The target is a dehydrogenase from Bacillales, possibly a single domain of it: MTLKWKIENSIFDSLFEADVWADSIANEMYAKLYDGYDTCDYKIAYGLAFRLAAIEEFRVITDNSIEDRYKVWVMPSTKGRIFQ

The starting binder is a nanobody (VHH) of 121 residues: QVQLQESGGGLVQAGGSLRLSCTTSGFISRNTFISWFRQAPGEEREFVGAIWVRDGRTDYADSVKGRFTISRDNAKNTFYLQMNSLKTEDTAVYYCARFTFGNGSPLRLVWGQGTQVTVSS

Predicted complex (target, then binder):
Amino acid sequence: MTLKWKIENSIFDSLFEADVWADSIANEMYAKLYDGYDTCDYKIAYGLAFRLAAIEEFRVITDNSIEDRYKVWVMPSTKGRIFQ
Amino acid sequence: QVQLQESGGGLVQAGGSLRLSCTTSGFISRNTFISWFRQAPGEEREFVGAIWVRDGRTDYADSVKGRFTISRDNAKNTFYLQMNSLKTEDTAVYYCARFTFGNGSPLRLVWGQGTQVTVSS
Repeated sequence: MTLKWKIENSIFDSLFEADVWADSIANEMYAKLYDGYDTCDYKIAYGLAFRLAAIEEFRVITDNSIEDRYKVWVMPSTKGRIFQ
Repeated sequence: QVQLQESGGGLVQAGGSLRLSCTTSGFISRNTFISWFRQAPGEEREFVGAIWVRDGRTDYADSVKGRFTISRDNAKNTFYLQMNSLKTEDTAVYYCARFTFGNGSPLRLVWGQGTQVTVSS
């Protein structure tokens, strides 16, 4: 199964502004418009990952193996949130 | 395993100040965020502010901006929430959280147990 990605290069000045944007992205991912988001702005990635982690239907996966590329994507959760 | 411990909560008069501490164990990678949240009775947990370990940048919820400041003591792996000009609306249990970006792995989010802050008029 191939994940659908949204890839962006926008950078915001503050964590708060990036967080407002991340909220809109999380809503689109919850609506299943795409499965993953790839950004160069760590602030967006932070806000997005945190929001997606609160959605029990999602298992959230993150990657920053490439410098200045932050990927956040979701898989279906079979048992709700994972505690560790 | 990584653990977080908050301290410094208590009773304070409106207009006063209080400093909370969040002490974390283990290695803190540059891809780590330390965040403060608070929860009043019957309400959802609300974002207060965060610090990005990589570059020390901070940001805050509008309700606390200008009154609260997050800082780090590098020598002790401790993060502070300095709360000034306190209001009764700031009464809540305050939590710190540690969030680290992975390398193709599930998100790791760790919460502290919380510390009570009570602001009396």

The site combines a helical surface, where the target presents Leu15, Tyr42, Tyr46, Ala49 and Phe50, with a strand running from Val60 to Asp63, the loop after it, and another strand from Tyr70 to Trp73. The nanobody's CDR3 pairs its backbone with the first of these strands and reaches across to the helical surface, where CDR1, CDR2 and parts of the framework also make contact.

All structures here are computer predictions, and so are the effects on binding judged from them. Residues are numbered sequentially along each chain, without an antibody scheme.

If G104P is introduced in CDR3, the predicted verdict for binding is an improvement over the start. The backbone of Gly104 hydrogen-bonds to target Thr62 and Asp63. Proline gives up those bonds and rests against target Asp63 and Trp73. Elsewhere, binder Phe99 gains contact with target Phe50, and binder Arg54 loses a hydrogen bond to target Tyr70. The added packing and a stiffer loop probably outweigh the lost bonds. This candidate becomes the best design so far.

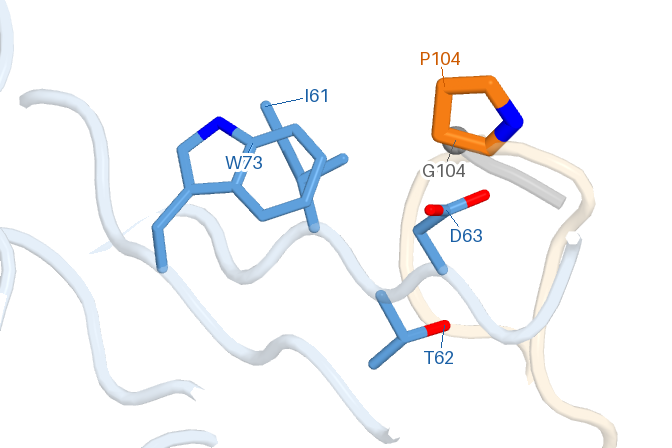
G104P near target Ile61, Thr62, Asp63 and Trp73, with the old side chain in gray, the new one in orange and target residues in blue. Only one of the repeated predictions is pictured each time, with dashes for its possible hydrogen bonds; the text counts only contacts that most of the models share.

Following F99P in CDR3, the complex is predicted to be far less stable than with the best design so far. Phe99 lies against target Tyr46, Ala49, Phe50 and Thr62, whereas the proline candidate cannot be placed reliably on the target. Proline likely leaves this hydrophobic patch unfilled and may also distort the base of the loop. The substitution is dropped.

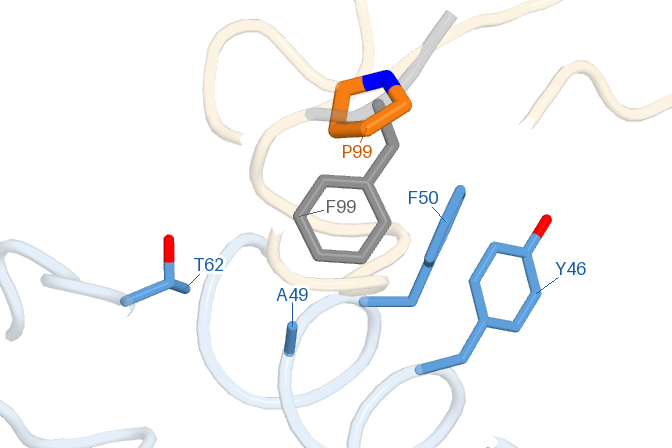
F99P, superimposed on the earlier design's pose, with target Tyr46, Ala49, Phe50 and Thr62.

Compared with the best design so far, F101Q in CDR3 is computed to bind far worse. The ring of Phe101 sits among target Ala45, Thr62, Asn64, Tyr70 and Val72, where helix and strands meet. With glutamine, no dependable binding arrangement emerges. A polar amide is presumably a poor replacement for an aromatic ring in this largely nonpolar pocket, and Phe101 stays.

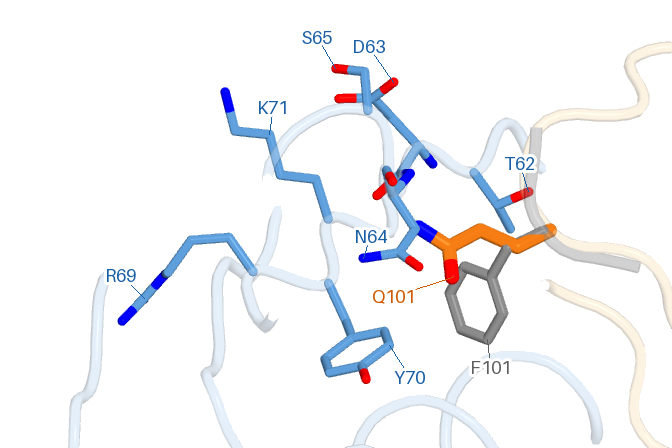
F101Q, laid onto the earlier design's pose, near target Thr62, Asp63, Asn64 and Tyr70.

If N103Y is introduced in CDR3, the expected result is a large impairment of binding. Asn103 touches target Ser65 and hydrogen-bonds to its backbone, while tyrosine only grazes target Thr62. Binder Gly102 and Ser105 also lose their backbone pairing with target Asn64 and Thr62, and contact with target Asp63 passes from binder Pro104 to Phe101. The bulky ring seems to shift the loop off the strand. Asn103 is retained.

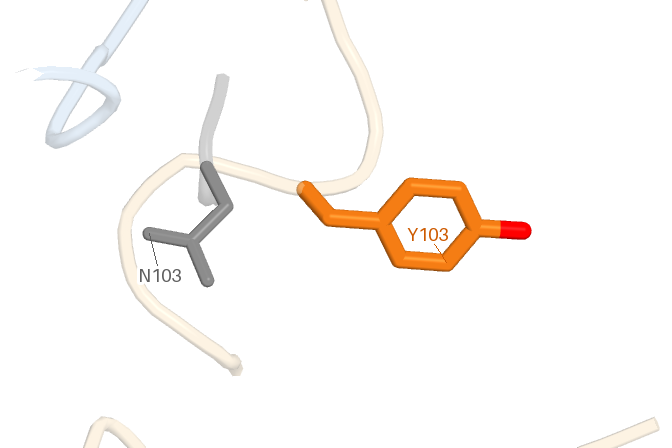
N103Y, with the old binder laid onto the new pose and no target residue near enough to draw.

Following D59E in CDR2, the modelled complex is about equally stable. Binder Asp59 contacts target Leu15 and hydrogen-bonds to target Tyr42. The longer glutamate keeps the leucine contact but exchanges the hydrogen bond for contact with target Lys43. The trade appears to be even, and Asp59 remains.

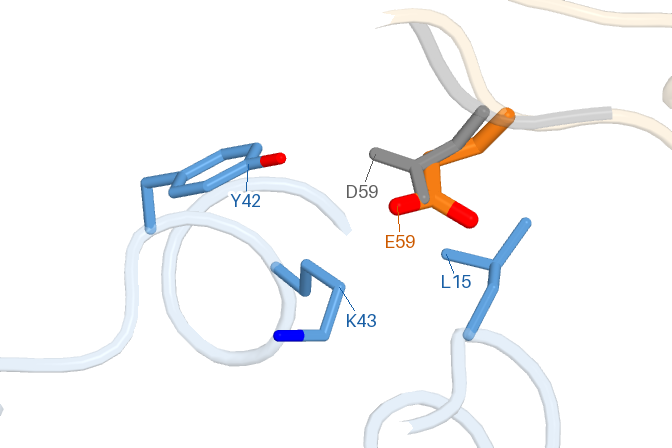
D59E beside target Leu15, Tyr42 and Lys43.

Against the best design so far, P104H in CDR3 comes out worse in predicted binding. Histidine still touches target Trp73 and restores the backbone hydrogen bonds that glycine makes to target Thr62 and Asp63. However, proline's packing against Asp63 goes, as does that of binder Asn103 against target Ser65. Proline outranks both glycine and histidine, which suggests that its shape and rigidity matter more here than those bonds. Pro104 stays.

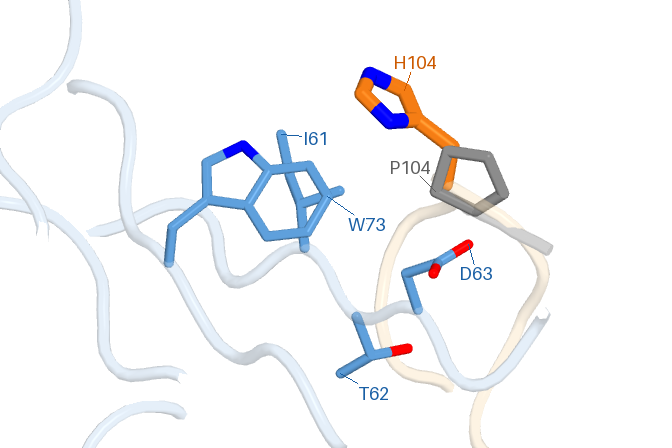
P104H with target Ile61, Thr62, Asp63 and Trp73.

If F99M is introduced in CDR3, binding is predicted to improve. Methionine keeps phenylalanine's contacts with target Tyr46, Ala49 and Phe50 but not the one with Thr62, and binder Phe101 now reaches target Ala49 as well. A slimmer, flexible hydrophobic chain may fit the helix more easily and let the nearby ring settle. The best design so far now carries Met99 and Pro104.

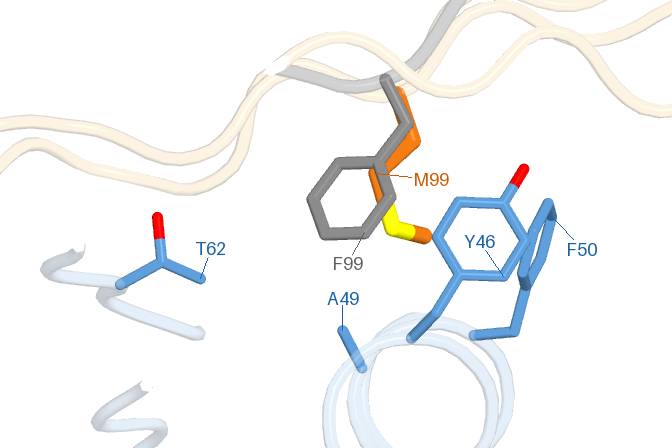
F99M with target Tyr46, Ala49, Phe50 and Thr62.

Following D55N in CDR2, the computed stability of the complex is about the same. Neither aspartate nor asparagine holds a steady contact with the target, so removing the charge here plausibly matters little. The candidate is not carried forward.

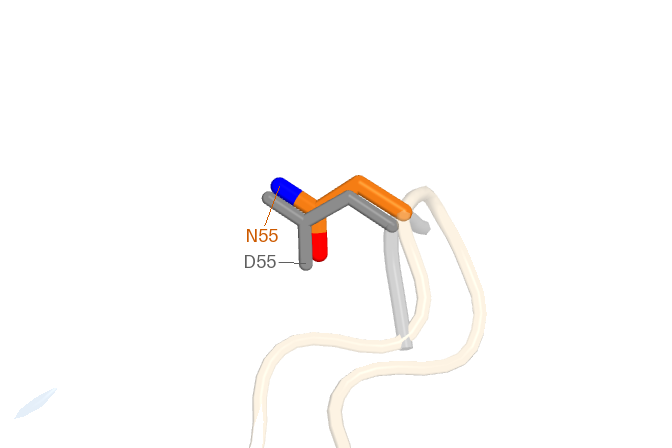
D55N, with no target residue close enough to be shown.

Relative to the best design so far, R54I in CDR2 together with A97Y and M99F in CDR3 gives far worse predicted binding. Isoleucine loses the salt bridge between binder Arg54 and target Glu67. Tyr97 touches target Phe50, as alanine does, but with much more bulk, and binder residues 99 and Trp111 both lose contact with that ring. Binder Phe101 also parts from target Ala49. Crowding around Phe50 is a plausible cause, although the return to Phe99 and the lost salt bridge may contribute. None of the three is kept.

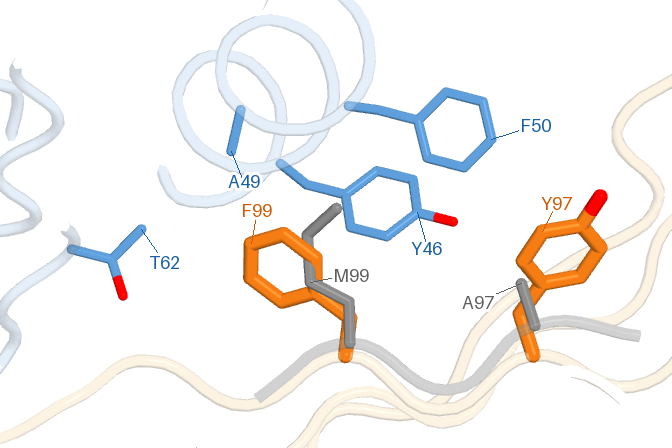
M99F and A97Y near target Tyr46, Ala49, Phe50 and Thr62.

If D55N and T58P in CDR2 are introduced along with R108D in CDR3, the prediction is improved binding. None of the old residues contacts the target steadily, and of the new ones only Asn55 brushes it, at Tyr42. Binder Trp52 gains contact with target Tyr46, while target Tyr42 loses its packing with binder Arg57 and its hydrogen bond to binder Asp59. These contacts do not clearly explain the gain. Since D55N alone is neutral, a stiffer CDR2 or the altered charge may be responsible. All three pass into the best design so far.

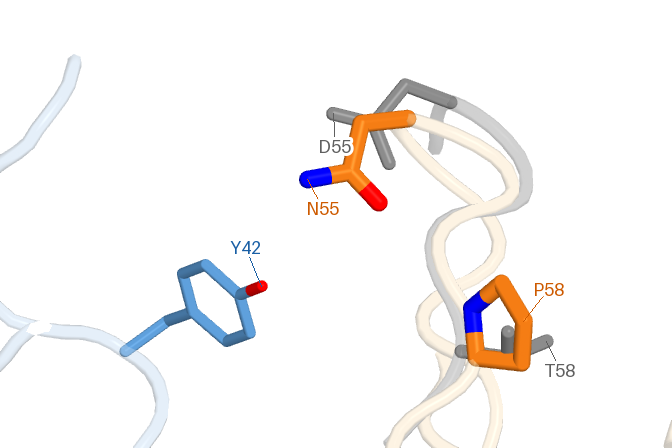
D55N and T58P, shown with target Tyr42.

Following M99L in CDR3, the complex is expected to be about as stable as before. Leucine covers the same target residues as methionine: Tyr46, Ala49 and Phe50. The position seems to call for a medium-sized hydrophobic side chain, with no special need for sulfur. Met99 stays in place.

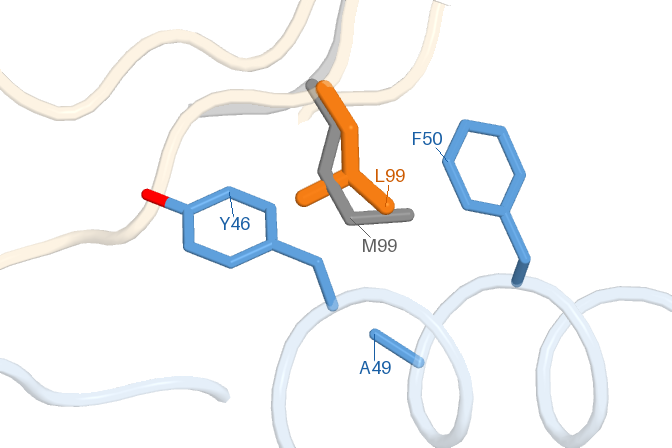
M99L beside target Tyr46, Ala49 and Phe50.

Set against the best design so far, R54N in CDR2 is roughly equivalent in modelled binding. In this background Arg54 hydrogen-bonds to target Asn64 and Tyr70, and the shorter asparagine makes no lasting contact. Those bonds may bring little net benefit, as is common for polar groups that water can satisfy equally well. Arg54 is kept.

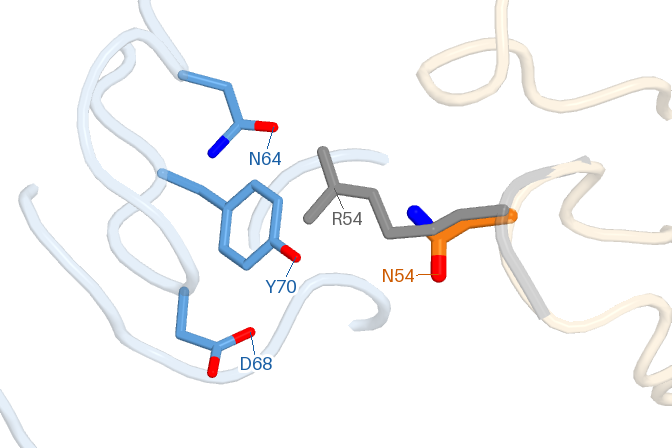
R54N with target Asn64, Asp68 and Tyr70.

If R57Y is introduced in CDR2, essentially no change in binding is predicted. Arg57 only skims target Asp13 and Tyr42, and tyrosine makes similarly faint contact with the latter. The position appears too peripheral for either a charge or a ring to count for much. Arg57 remains.

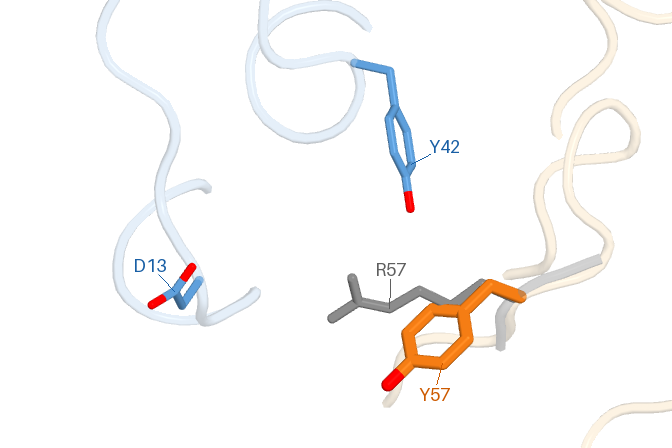
R57Y near target Asp13 and Tyr42.

Following M99W in CDR3, the modelled complex is less stable. Tryptophan holds on to target Tyr46 and Ala49 but trades Phe50 for Thr62. Binder Asn31 loses its backbone hydrogen bond to target Tyr46, binder Trp52 loses contact with the same residue, and binder Ser35 separates from target Phe50. The indole is probably too large, in keeping with methionine's advantage over phenylalanine. Met99 is retained.

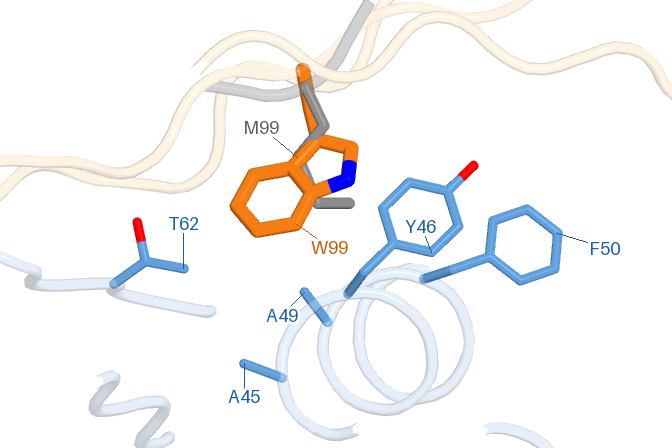
M99W among target Ala45, Tyr46, Ala49, Phe50 and Thr62.

Compared with the best design so far, L107W in CDR3 is predicted to bind worse. Leu107 lies against target Val60 and Thr62 and pairs with the backbone of Val60. Tryptophan preserves all this and extends to target Tyr46, Ala49 and Phe50. In exchange, binder Ser35 and Ala97 lose target Phe50, and binder Phe101 loses target Ala49. The larger ring apparently displaces neighbors from a surface they already cover well. Leu107 stays.

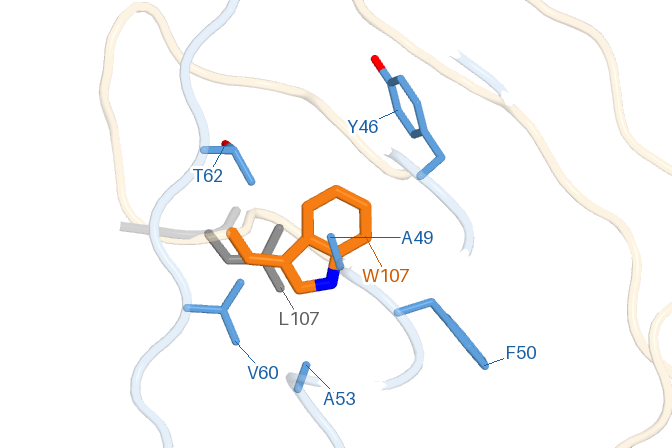
L107W with target Tyr46, Ala49, Phe50, Ala53, Val60 and Thr62.

If A97G, P106S and L109Y are introduced together in CDR3, the computed verdict for binding is impairment. Ala97 and Leu109 both touch target Phe50, whereas glycine makes no steady contact and tyrosine meets target Ala53 instead. Ser106 gains a hydrogen bond to target Arg59, replacing proline's glancing contact with the strand. Binder Ser35 leaves Phe50 and hydrogen-bonds to target Tyr46, which loses its bond to binder Asn31 and its contact with binder Trp52. Uncovering Phe50 likely costs more than the new bonds return, though no single substitution can be blamed. The set is dropped.

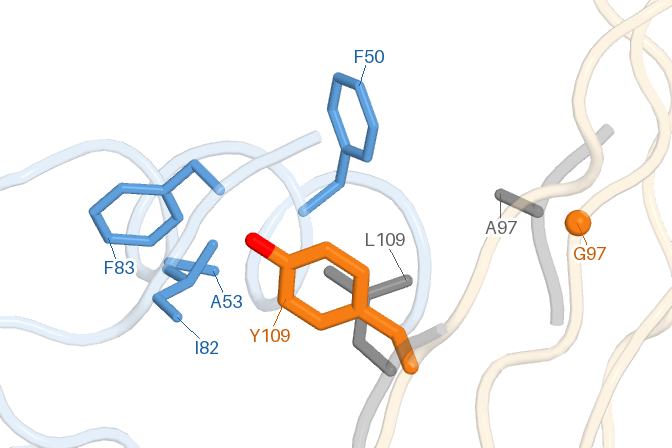
L109Y and A97G near target Phe50, Ala53, Ile82 and Phe83.

Following F33S in CDR1, the complex is predicted to be more stable. Phe33 touches target Tyr42, Tyr46 and Phe50, while serine touches only Tyr46. Binder Trp52 meanwhile loses contact with target Tyr70 and gains it with target Lys43. The contacts alone do not account for the improvement, but a small residue may relieve crowding among the aromatic rings and let Trp52 lie closer along the helix. Ser33 is kept.

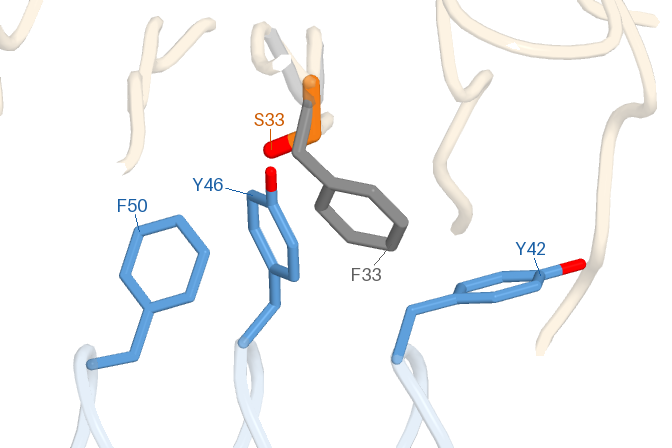
F33S beside target Tyr42, Tyr46 and Phe50.

The best design overall carries F33S, D55N, T58P, F99M, G104P and R108D. Its interface is modelled with confidence, and its predicted binding is far better than that of the start.

Its sequence is: QVQLQESGGGLVQAGGSLRLSCTTSGFISRNTSISWFRQAPGEEREFVGAIWVRNGRPDYADSVKGRFTISRDNAKNTFYLQMNSLKTEDTAVYYCARMTFGNPSPLDLVWGQGTQVTVSS

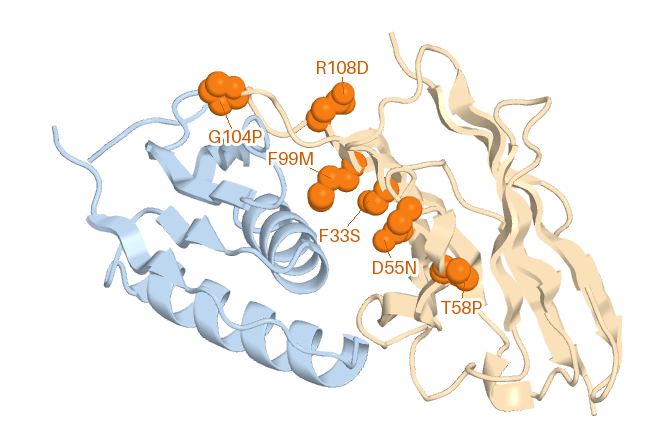
The whole final complex, with the target in pale blue, the binder in pale orange and the side chains that differ from the start as orange spheres.

Against this target, the predictions favor a CDR3 that pairs with the strand while filling the hydrophobic surface beside it. The backbones of binder Gly102, Ser105 and Leu107 bond to target Asn64, Thr62 and Val60. Around that pairing, the preferred binder residues are an aromatic phenylalanine at 101 for the pocket between helix and strands, a compact polar asparagine at 103 beside target Ser65, and a rigid proline at 104 against target Asp63 and Trp73.

On the helix, they favor moderate size. Methionine or leucine suits binder position 99, leucine suits 107, and a small serine does better than phenylalanine at 33, with binder Trp52 covering target Tyr42, Lys43 and Tyr46. Target Phe50 is best left enclosed by binder Ser35, Phe37, Ala97, Met99, Leu109 and Trp111. Binder positions 54, 55, 57 and 59 tolerate the single substitutions tried, while Pro58 and Asp108 are supported only as a group with Asn55.

The predictions argue against proline at binder position 99, tryptophan at 99 or 107, glutamine at 101, tyrosine at 103, histidine in place of Pro104, and combinations that disturb the packing around target Phe50. An added contact or hydrogen bond is not expected to help when it pushes neighboring residues off the target.